User: What is the target, and where does the binder sit on it?

Target sequence: MIHADLIDLHLRSWRNSMVNEKGLYDRLKSENEDFKKWARLHHEIESRLSDLKRLKFMSSEEDLERKKLQKQKLIAKDHMQYIIDRYKKK

Starting antibody Fv: VH: QVQLQQSGAELSKPGASVKMSCKASGYNFTWPVIHWIKQRPGQGLEWIGYIDFEDGDTEYNQNFKDKATLTADKSSSTAYMELSSLTSEDSAVYYCARGFLSYGYWGQGTTLTVSS VL: DIQLTQSPSSLAVSAGDNVTMSCKSSQSLSLGNGELESLAWYQQKPGQSPKLLIYWGSTRASGVPDRFTGSGSGTDFTLTISRVQVEDLAIYYCHQNVSQATFGGGTKLEIK

Structure prediction before any mutation:
């Protein structure tokens, strides 16, 4: 009775922690337009980078594109992380 | 809740190699990018390079290209840095930091002492 | 390499003072067609790891008091600390990541 209540509270706390981590990401992807924009950009950049990594030899133009895309990926990750940080603060 | 736990202090001899670790804990929603930063006693901060766990991408400060090797193990959420051909100039505190263009989370630092 | 020059190298002030320190870059730190400044400020208290204060030139990191203000663009950036408190004793570093990341030499703030 009292022990069952304590176990239930621990399970709810654990579940809330898991939901806060993954659920926040999913909620931001659907609710926050800025986060959605950066998440889509990140996905598109990773897709192009994956294509470039499959090349046996990159031209100098392709290598320049790869470097620019890596920087743009970091920018997108920054934006997403700082949005997450603001929501966690609440 | 992101925490970066670095391996303990190292005492090494000139010419040896050392490998230190940075374990990322506290789950987040994207694979980390882990940067390594050197700080010699009484000196400023010097960026060594990064590794992106997502795809294994690395970049190095040109001054460290022949000194440092960065690797990551996704299964243990641990980044590693190996420093080779140690000299007294490698004596420093080495930080790992998580972030992308800027570093929101920092490890506690690993002190390396290289003495003859 | 992009060089960051911080000034002054050190200063000492009384609690309650306002302070300003400078970070000047050898090249523009603007990214994204001028929408984003790749300039961050870190605080390193004695015996501690650096802590992010400001990113993108002027955006405060989560949990940083509003008495810390980052400003500037392009090549000239400023960190202002209003109503300095005793716990602000630290070295302050600027940092850029437009190309190979570099840090400024630091500004040491002491409280009299």
């Amino acid at each position: 009775m009292i022990h069952a209540d304590l176990i239930d509270l621990h399970l709810r706390s654990w579940r809330n922690s898991m939901v806060n981590e993954k659920g926040l990401y999913d909620r931001l992807k659907s609710e926050n337009e800025d986060f959605k924009k950066w998440a889509r950009l990140h996905h598109e950049i990773e897709s192009r980078l994956s294509d470039l990594k499959r090349l046996k030899f990159m031209s100098s133009e392709e290598d320049l594109e790869r470097k620019k895309l890596q920087k743009q990926k970091l920018i997108a990750k920054d934006h997403m992380q700082y949005i997450i940080d603001r929501y966690k603060k609440k | 809740q992101v925490q970066l736990q670095q391996s303990g202090a190292e005492l090494s001899k000139p010419g040896a190699s050392v490998k230190m670790s940075c374990k990322a804990s506290g789950y987040n929603f994207t694979w980390p990018v882990i940067h390594w930063i050197k700080q010699r006693p009484g000196q400023g901060l010097e960026w060594i390079g990064y590794i992106d766990f997502e795809d294994g991408d690395t970049e190095y400060n040109q001054n460290f290209k022949d000194k440092a090797t960065l690797t990551a193990d996704k299964s243990s959420s641990t980044a590693y840095m190996e420093l080779s051909s140690l000299t007294s100039e490698d004596s420093a505190v080495y930080y790992c930091a998580r972030g992308f263009l800027s570093y929101g989370y920092w490890g506690q630092g690993t002190t390396l002492t290289v003495s003859s | 390499d992009i060089q960051l020059t911080q000034s002054p190298s050190s200063l000492a002030v009384s609690a309650g003072d306002n302070v300003t320190m400078s970070c000047k870059s050898s090249q523009s730190l603007s990214l994204g067609n001028g929408e984003l400044e790749s300039l961050a400020w870190y605080q390193q208290k004695p015996g501690q790891s650096p802590k992010l204060l400001i990113y993108w030139g002027s955006t405060r990191a989560s949990g940083v008091p509003d008495r810390f203000t980052g400003s500037g663009s392009g090549t000239d950036f400023t960190l202002t600390i209003s109503r300095v408190q005793v716990e602000d004793l630290a070295i302050y570093y600027c940092h850029q990541n437009v190309s190979q990341a570099t840090f400024g030499g630091g500004t040491k703030l002491e409280i009299k």

Advisor: It is a DUF465 domain-containing protein from unclassified Nitrospirota. The site is helical, with lysines K53, K73 and K77 alongside nonpolar L74, I75 and Y82 and acidic D78. Numbering runs sequentially along each chain, without an antibody scheme. Every structure and binding outcome here is computed rather than measured.

User: Call the running best the parent. In the first trial, what is heavy-chain T30->N + D52->S likely to do to binding?

Advisor: Likely diminish it. In the parent, heavy-chain T30 rests against target Y25, and D52 forms salt bridges with target K73 and K77. The variant cannot be placed reliably. Losing the charge is a plausible cause, though neither edit is isolated.

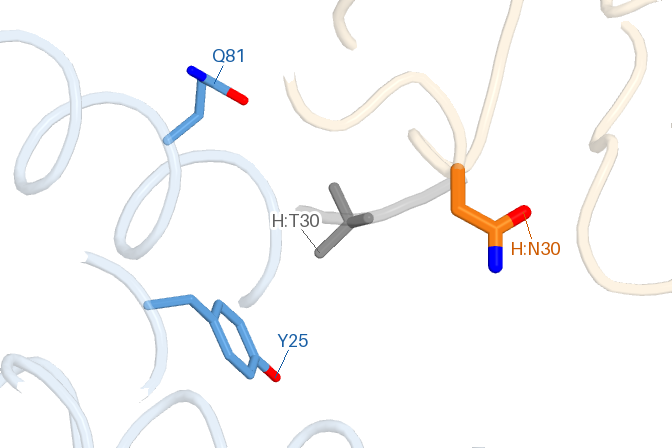
Heavy-chain T30->N on the parent's pose, with the old side chain gray, the new one orange, and target Y25 and Q81 blue. Dashes in these pictures mark polar contacts in a single prediction; some don't hold up in repeat predictions, and the text doesn't count them.

User: How does heavy-chain D52->S + D55->L alter recognition of the target?

Advisor: Predicted recognition worsens sharply. Both aspartates pair with target lysines, D55 with K53 and K73. No dependable pose emerges, suggesting that these attractions outweigh any repulsion from nearby target E46.

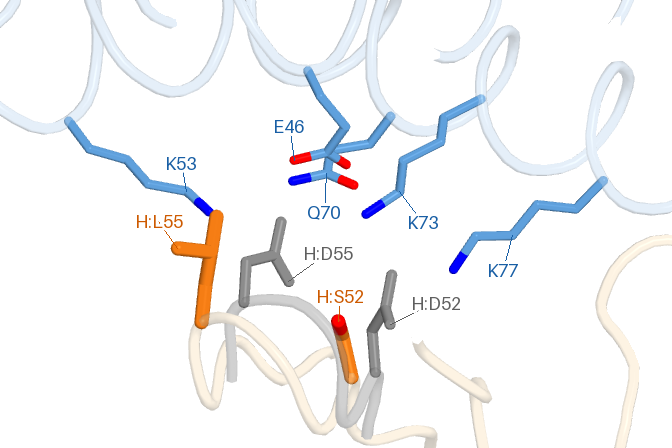
Heavy-chain D52->S + D55->L on the parent's pose, near target E46, K53, K73 and K77.

User: Assume heavy-chain F29->E + D57->E is introduced. Is binding predicted to drop?

Advisor: No, it is predicted to stay about level, so the parent stays. Heavy-chain F29 lies against target E21, K22 and Y25; glutamate keeps Y25 and pairs with K22. Heavy-chain E57 trades a hydrogen bond to target Q70 for a salt bridge with R66. The extra charge pairs bring no evident net gain.

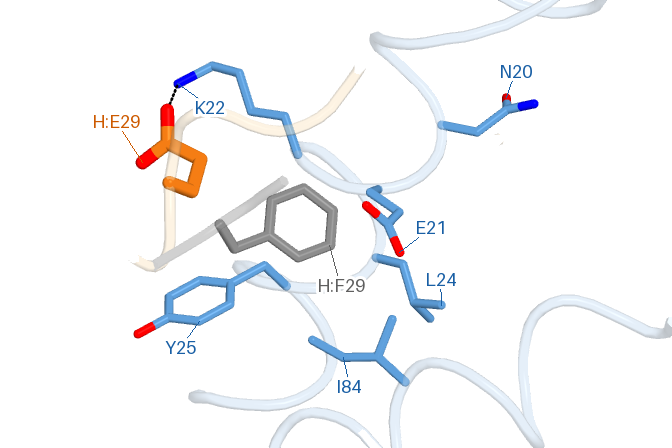
Heavy-chain F29->E beside target E21, K22 and Y25.

User: Quick question: does heavy-chain D52->T + light-chain N97->Q make it bind better?

Advisor: No, it is predicted to bind worse. Threonine lacks the charge that attracts target K73 and K77, and the longer glutamine may disturb light-chain N97's hydrogen bonds to target K71. Without a trustworthy pose, both explanations are inferences.

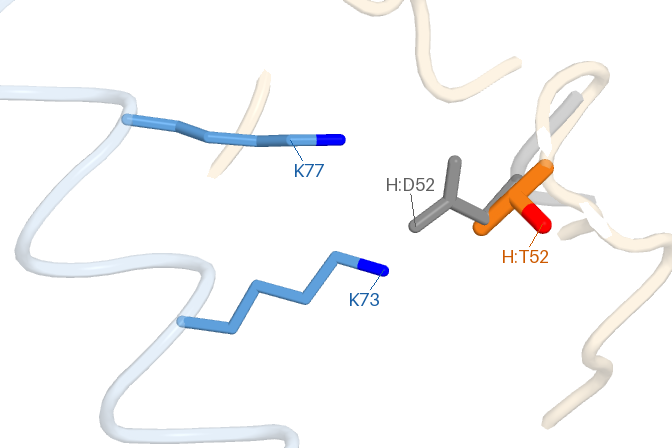
Heavy-chain D52->T beside target K73 and K77.

User: What is heavy-chain V33->I + D52->N likely to do?

Advisor: Likely diminish binding greatly. Heavy-chain V33 only grazes target L74 and K77, and the variant's placement is uncertain. Asparagine keeps roughly aspartate's shape, which points to charge mattering at heavy-chain 52, although the bulkier isoleucine may contribute.

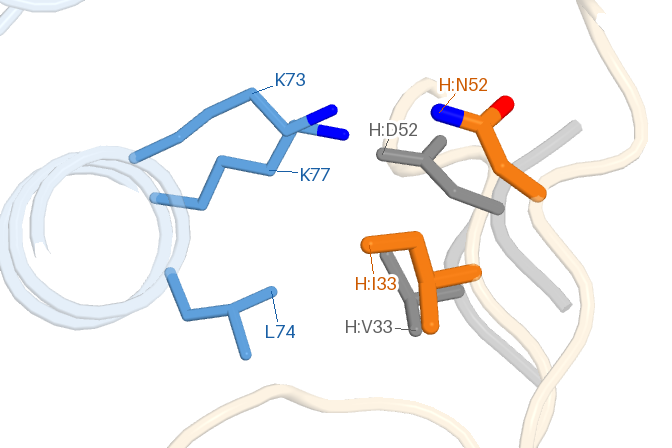
Heavy-chain V33->I + D52->N on the parent's pose, near target K73, L74 and K77.

User: How does heavy-chain E54->K + L101->F alter recognition?

Advisor: It worsens greatly in the prediction, with no reliable pose. Heavy-chain E54 hydrogen-bonds to target H42 and pairs with K77, which a lysine could repel. Heavy-chain L101 nestles against target L74, I75 and D78, where a rigid ring may fit poorly.

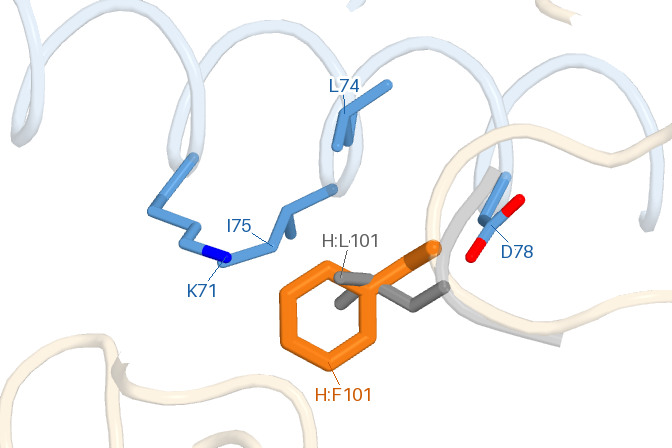
Heavy-chain L101->F beside target L74, I75 and D78.

User: Suppose heavy-chain F29->R + light-chain Y55->W goes in. Is binding predicted to drop?

Advisor: No, it is predicted to stay roughly level, and the parent is retained. Heavy-chain R29 gives up the ring's packing and just brushes target K22, while light-chain W55 leans on target Y82 as tyrosine does. The pose shifts: heavy-chain D57 gains salt bridges with target K53 and K73, and heavy-chain E54 loses its bond to target H42. These changes may offset one another.

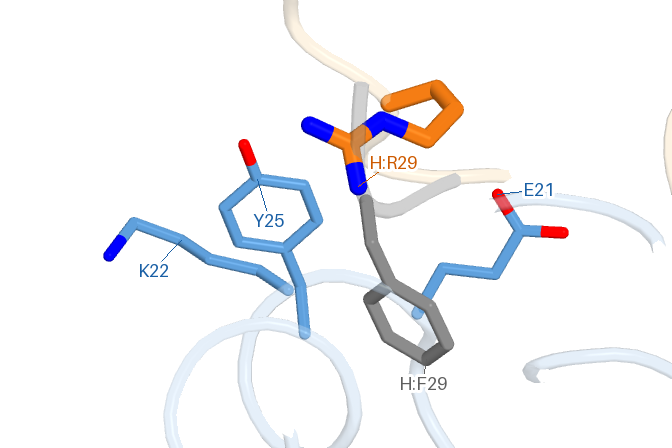
Heavy-chain F29->R near target E21, K22 and Y25, with the parent overlaid on the variant's pose.

User: Does heavy-chain Y50->F + L101->G make it bind better?

Advisor: No, predicted binding is worse, and the pose is unresolved. Heavy-chain Y50 only skims target Q70 and L74, so the likelier cause is glycine removing leucine's packing and loosening the loop.

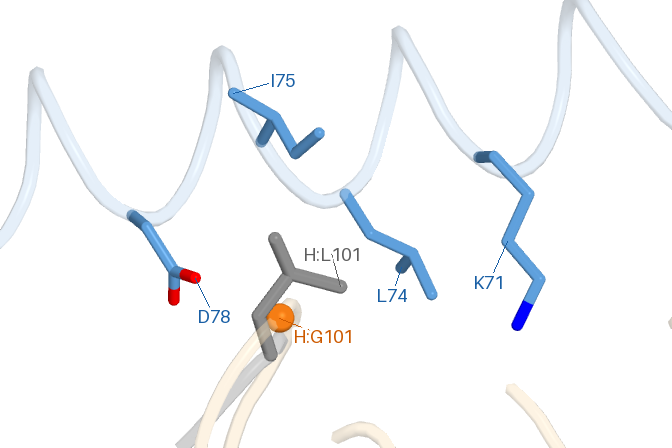
Heavy-chain L101->G beside target L74, I75 and D78.

User: What is heavy-chain F29->N + D52->V likely to do to binding?

Advisor: Likely weaken it severely. No credible pose results. Heavy-chain 29 accepts other polar residues in earlier trials, so suspicion falls on putting nonpolar valine beside target K73 and K77.

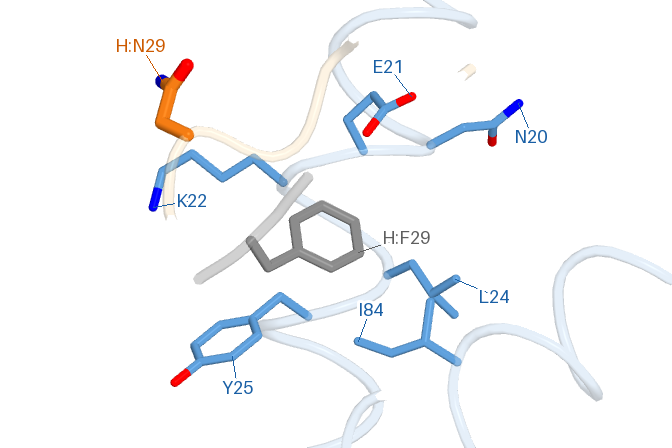
Heavy-chain F29->N on the parent's pose, near target E21, K22 and Y25.

User: How does heavy-chain F100->L + L101->H change recognition?

Advisor: Modelled recognition becomes far worse. The original pair covers target L74, I75, K77, D78 and Q81, with backbone hydrogen bonds to D78. The variant has no settled placement; a smaller side chain next to a more polar one may cover this patch poorly.

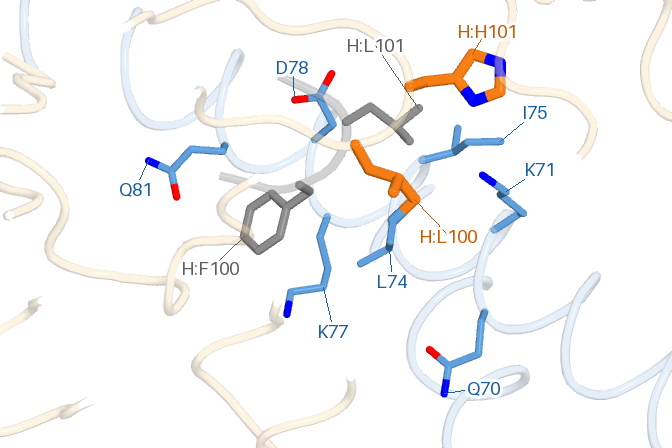
Heavy-chain F100->L + L101->H beside target L74, I75, D78 and Q81.

User: Assume heavy-chain Y27->R + S102->H is introduced. Is binding predicted to drop?

Advisor: No, it is predicted to rise greatly, and this becomes the parent. Heavy-chain S102 hydrogen-bonds to target Y82, whereas histidine bonds to target D78, whose carboxylate suits a donor. Heavy-chain Y27 grazes target E21 and K88, and arginine makes no stable contact here. Heavy-chain D57 also gains salt bridges with target K53 and K73, though these appear in an earlier trial without net benefit. Neither edit can take sole credit.

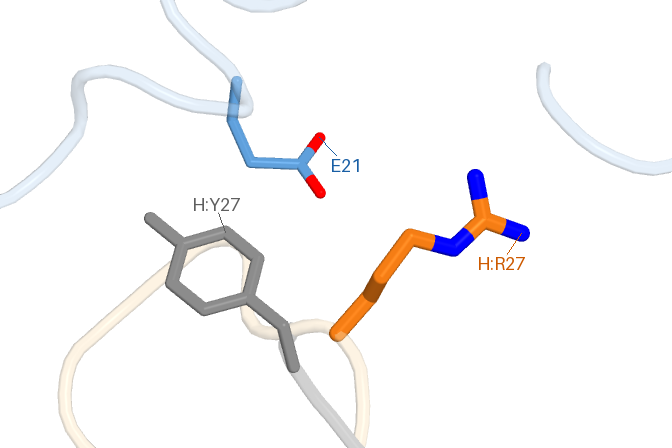
Heavy-chain Y27->R near target E21, with the earlier binder overlaid on the variant's pose.

User: Does heavy-chain F29->S + W31->Y make this parent bind better?

Advisor: No, it is expected to bind far worse. Serine loses the phenylalanine's packing against target E21, Y25 and I84, while neither residue at heavy-chain 31 holds a steady contact. Since the trial with heavy-chain F29->R sheds packing at little predicted cost, the contacts do not fully explain this.

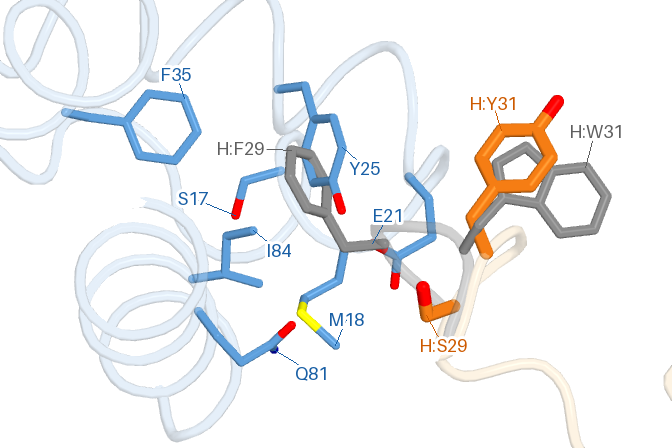
Heavy-chain F29->S + W31->Y near target E21, Y25, Q81 and I84.

User: What is heavy-chain P32->Y + R98->N likely to do to binding?

Advisor: Likely enhance it, and both edits carry forward into the parent. Neither position steadily touches the target before or after. However, heavy-chain W31 now settles against target Y25, K77 and M80, while heavy-chain F29 leaves target I84. The effect seems indirect, perhaps through reshaped loops that present the large indole ring.

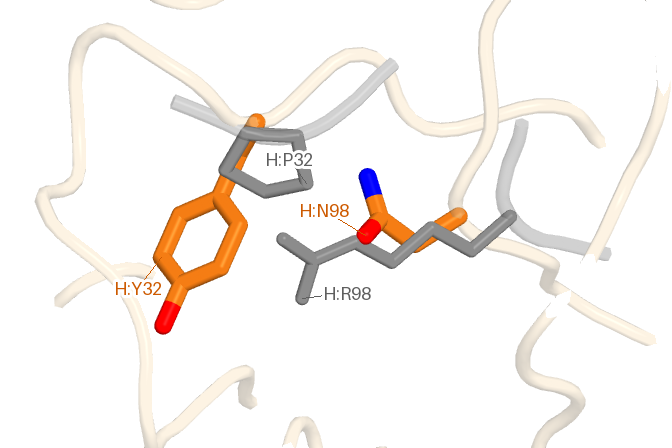
Heavy-chain P32->Y + R98->N, with no target residue close enough to draw.

User: How does heavy-chain D52->Y + D55->N alter recognition?

Advisor: Predicted recognition worsens. Tyrosine lies along target K73 and K77 but cannot form salt bridges. Asparagine loses the pairing with target K73 and scarcely reaches K53. Heavy-chain E54 and D57 lose salt bridges too, suggesting that packing cannot replace this charged network.

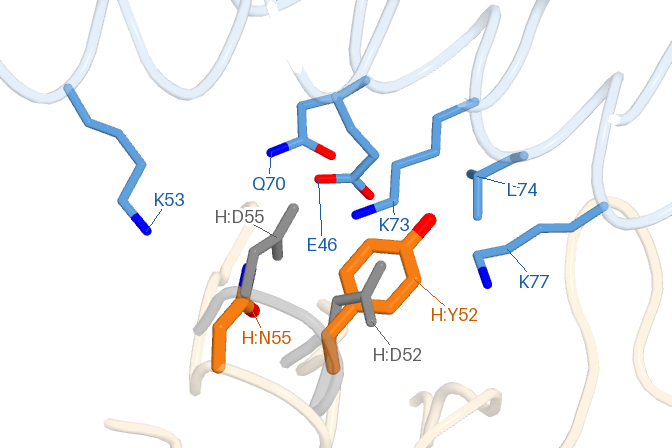
Heavy-chain D52->Y + D55->N beside target K53, K73 and K77.

User: Suppose heavy-chain E54->R + D55->N goes in. Is binding predicted to drop?

Advisor: Yes, it is predicted to drop steeply. Arginine loses the hydrogen bond to target H42 and puts positive charge beside K77, while asparagine only brushes target E46, K53 and K73. The lysines apparently matter more to this loop than the acidic E46 does.

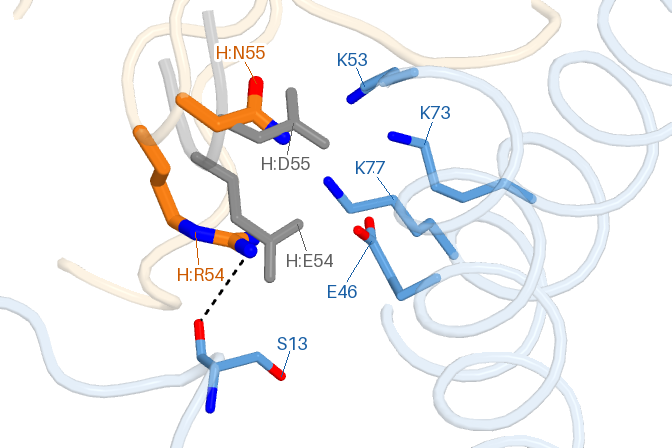
Heavy-chain E54->R + D55->N near target E46, K53, K73 and K77, with the parent overlaid on the variant's pose.

User: Which design is best overall?

Advisor: The one carrying heavy-chain Y27->R + P32->Y + R98->N + S102->H. It is predicted to bind far better than the start, with moderate confidence in its interface. In this model, heavy-chain R27 also forms a salt bridge with target E21.

Final sequence: VH: QVQLQQSGAELSKPGASVKMSCKASGRNFTWYVIHWIKQRPGQGLEWIGYIDFEDGDTEYNQNFKDKATLTADKSSSTAYMELSSLTSEDSAVYYCANGFLHYGYWGQGTTLTVSS VL: DIQLTQSPSSLAVSAGDNVTMSCKSSQSLSLGNGELESLAWYQQKPGQSPKLLIYWGSTRASGVPDRFTGSGSGTDFTLTISRVQVEDLAIYYCHQNVSQATFGGGTKLEIK

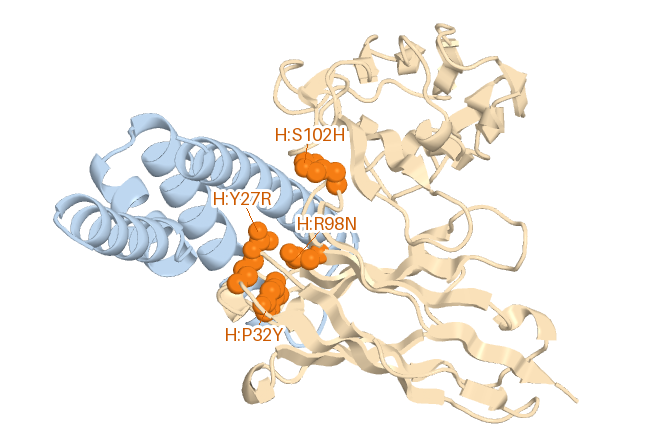
The whole final complex, with the target pale blue, the binder pale orange, and side chains that differ from the start as orange spheres.

User: What does this target want from a binder?

Advisor: The predictions favor acidic side chains at heavy-chain 52, 54, 55 and 57, facing target K53, K73 and K77. They also favor hydrophobic heavy-chain F100 and L101 over target L74 and I75, a donor such as heavy-chain H102 for target D78, and heavy-chain W31 positioned against target Y25 and M80. Light-chain aromatics at 55 and 56 cover target Y82, and light-chain N97 hydrogen-bonds to target K71.

Because the edits come in pairs, each preference is an inference. The predictions argue most consistently against neutralising or reversing the acidic loop's charge, especially at heavy-chain D52, and against swapping heavy-chain L101 for glycine or a ring.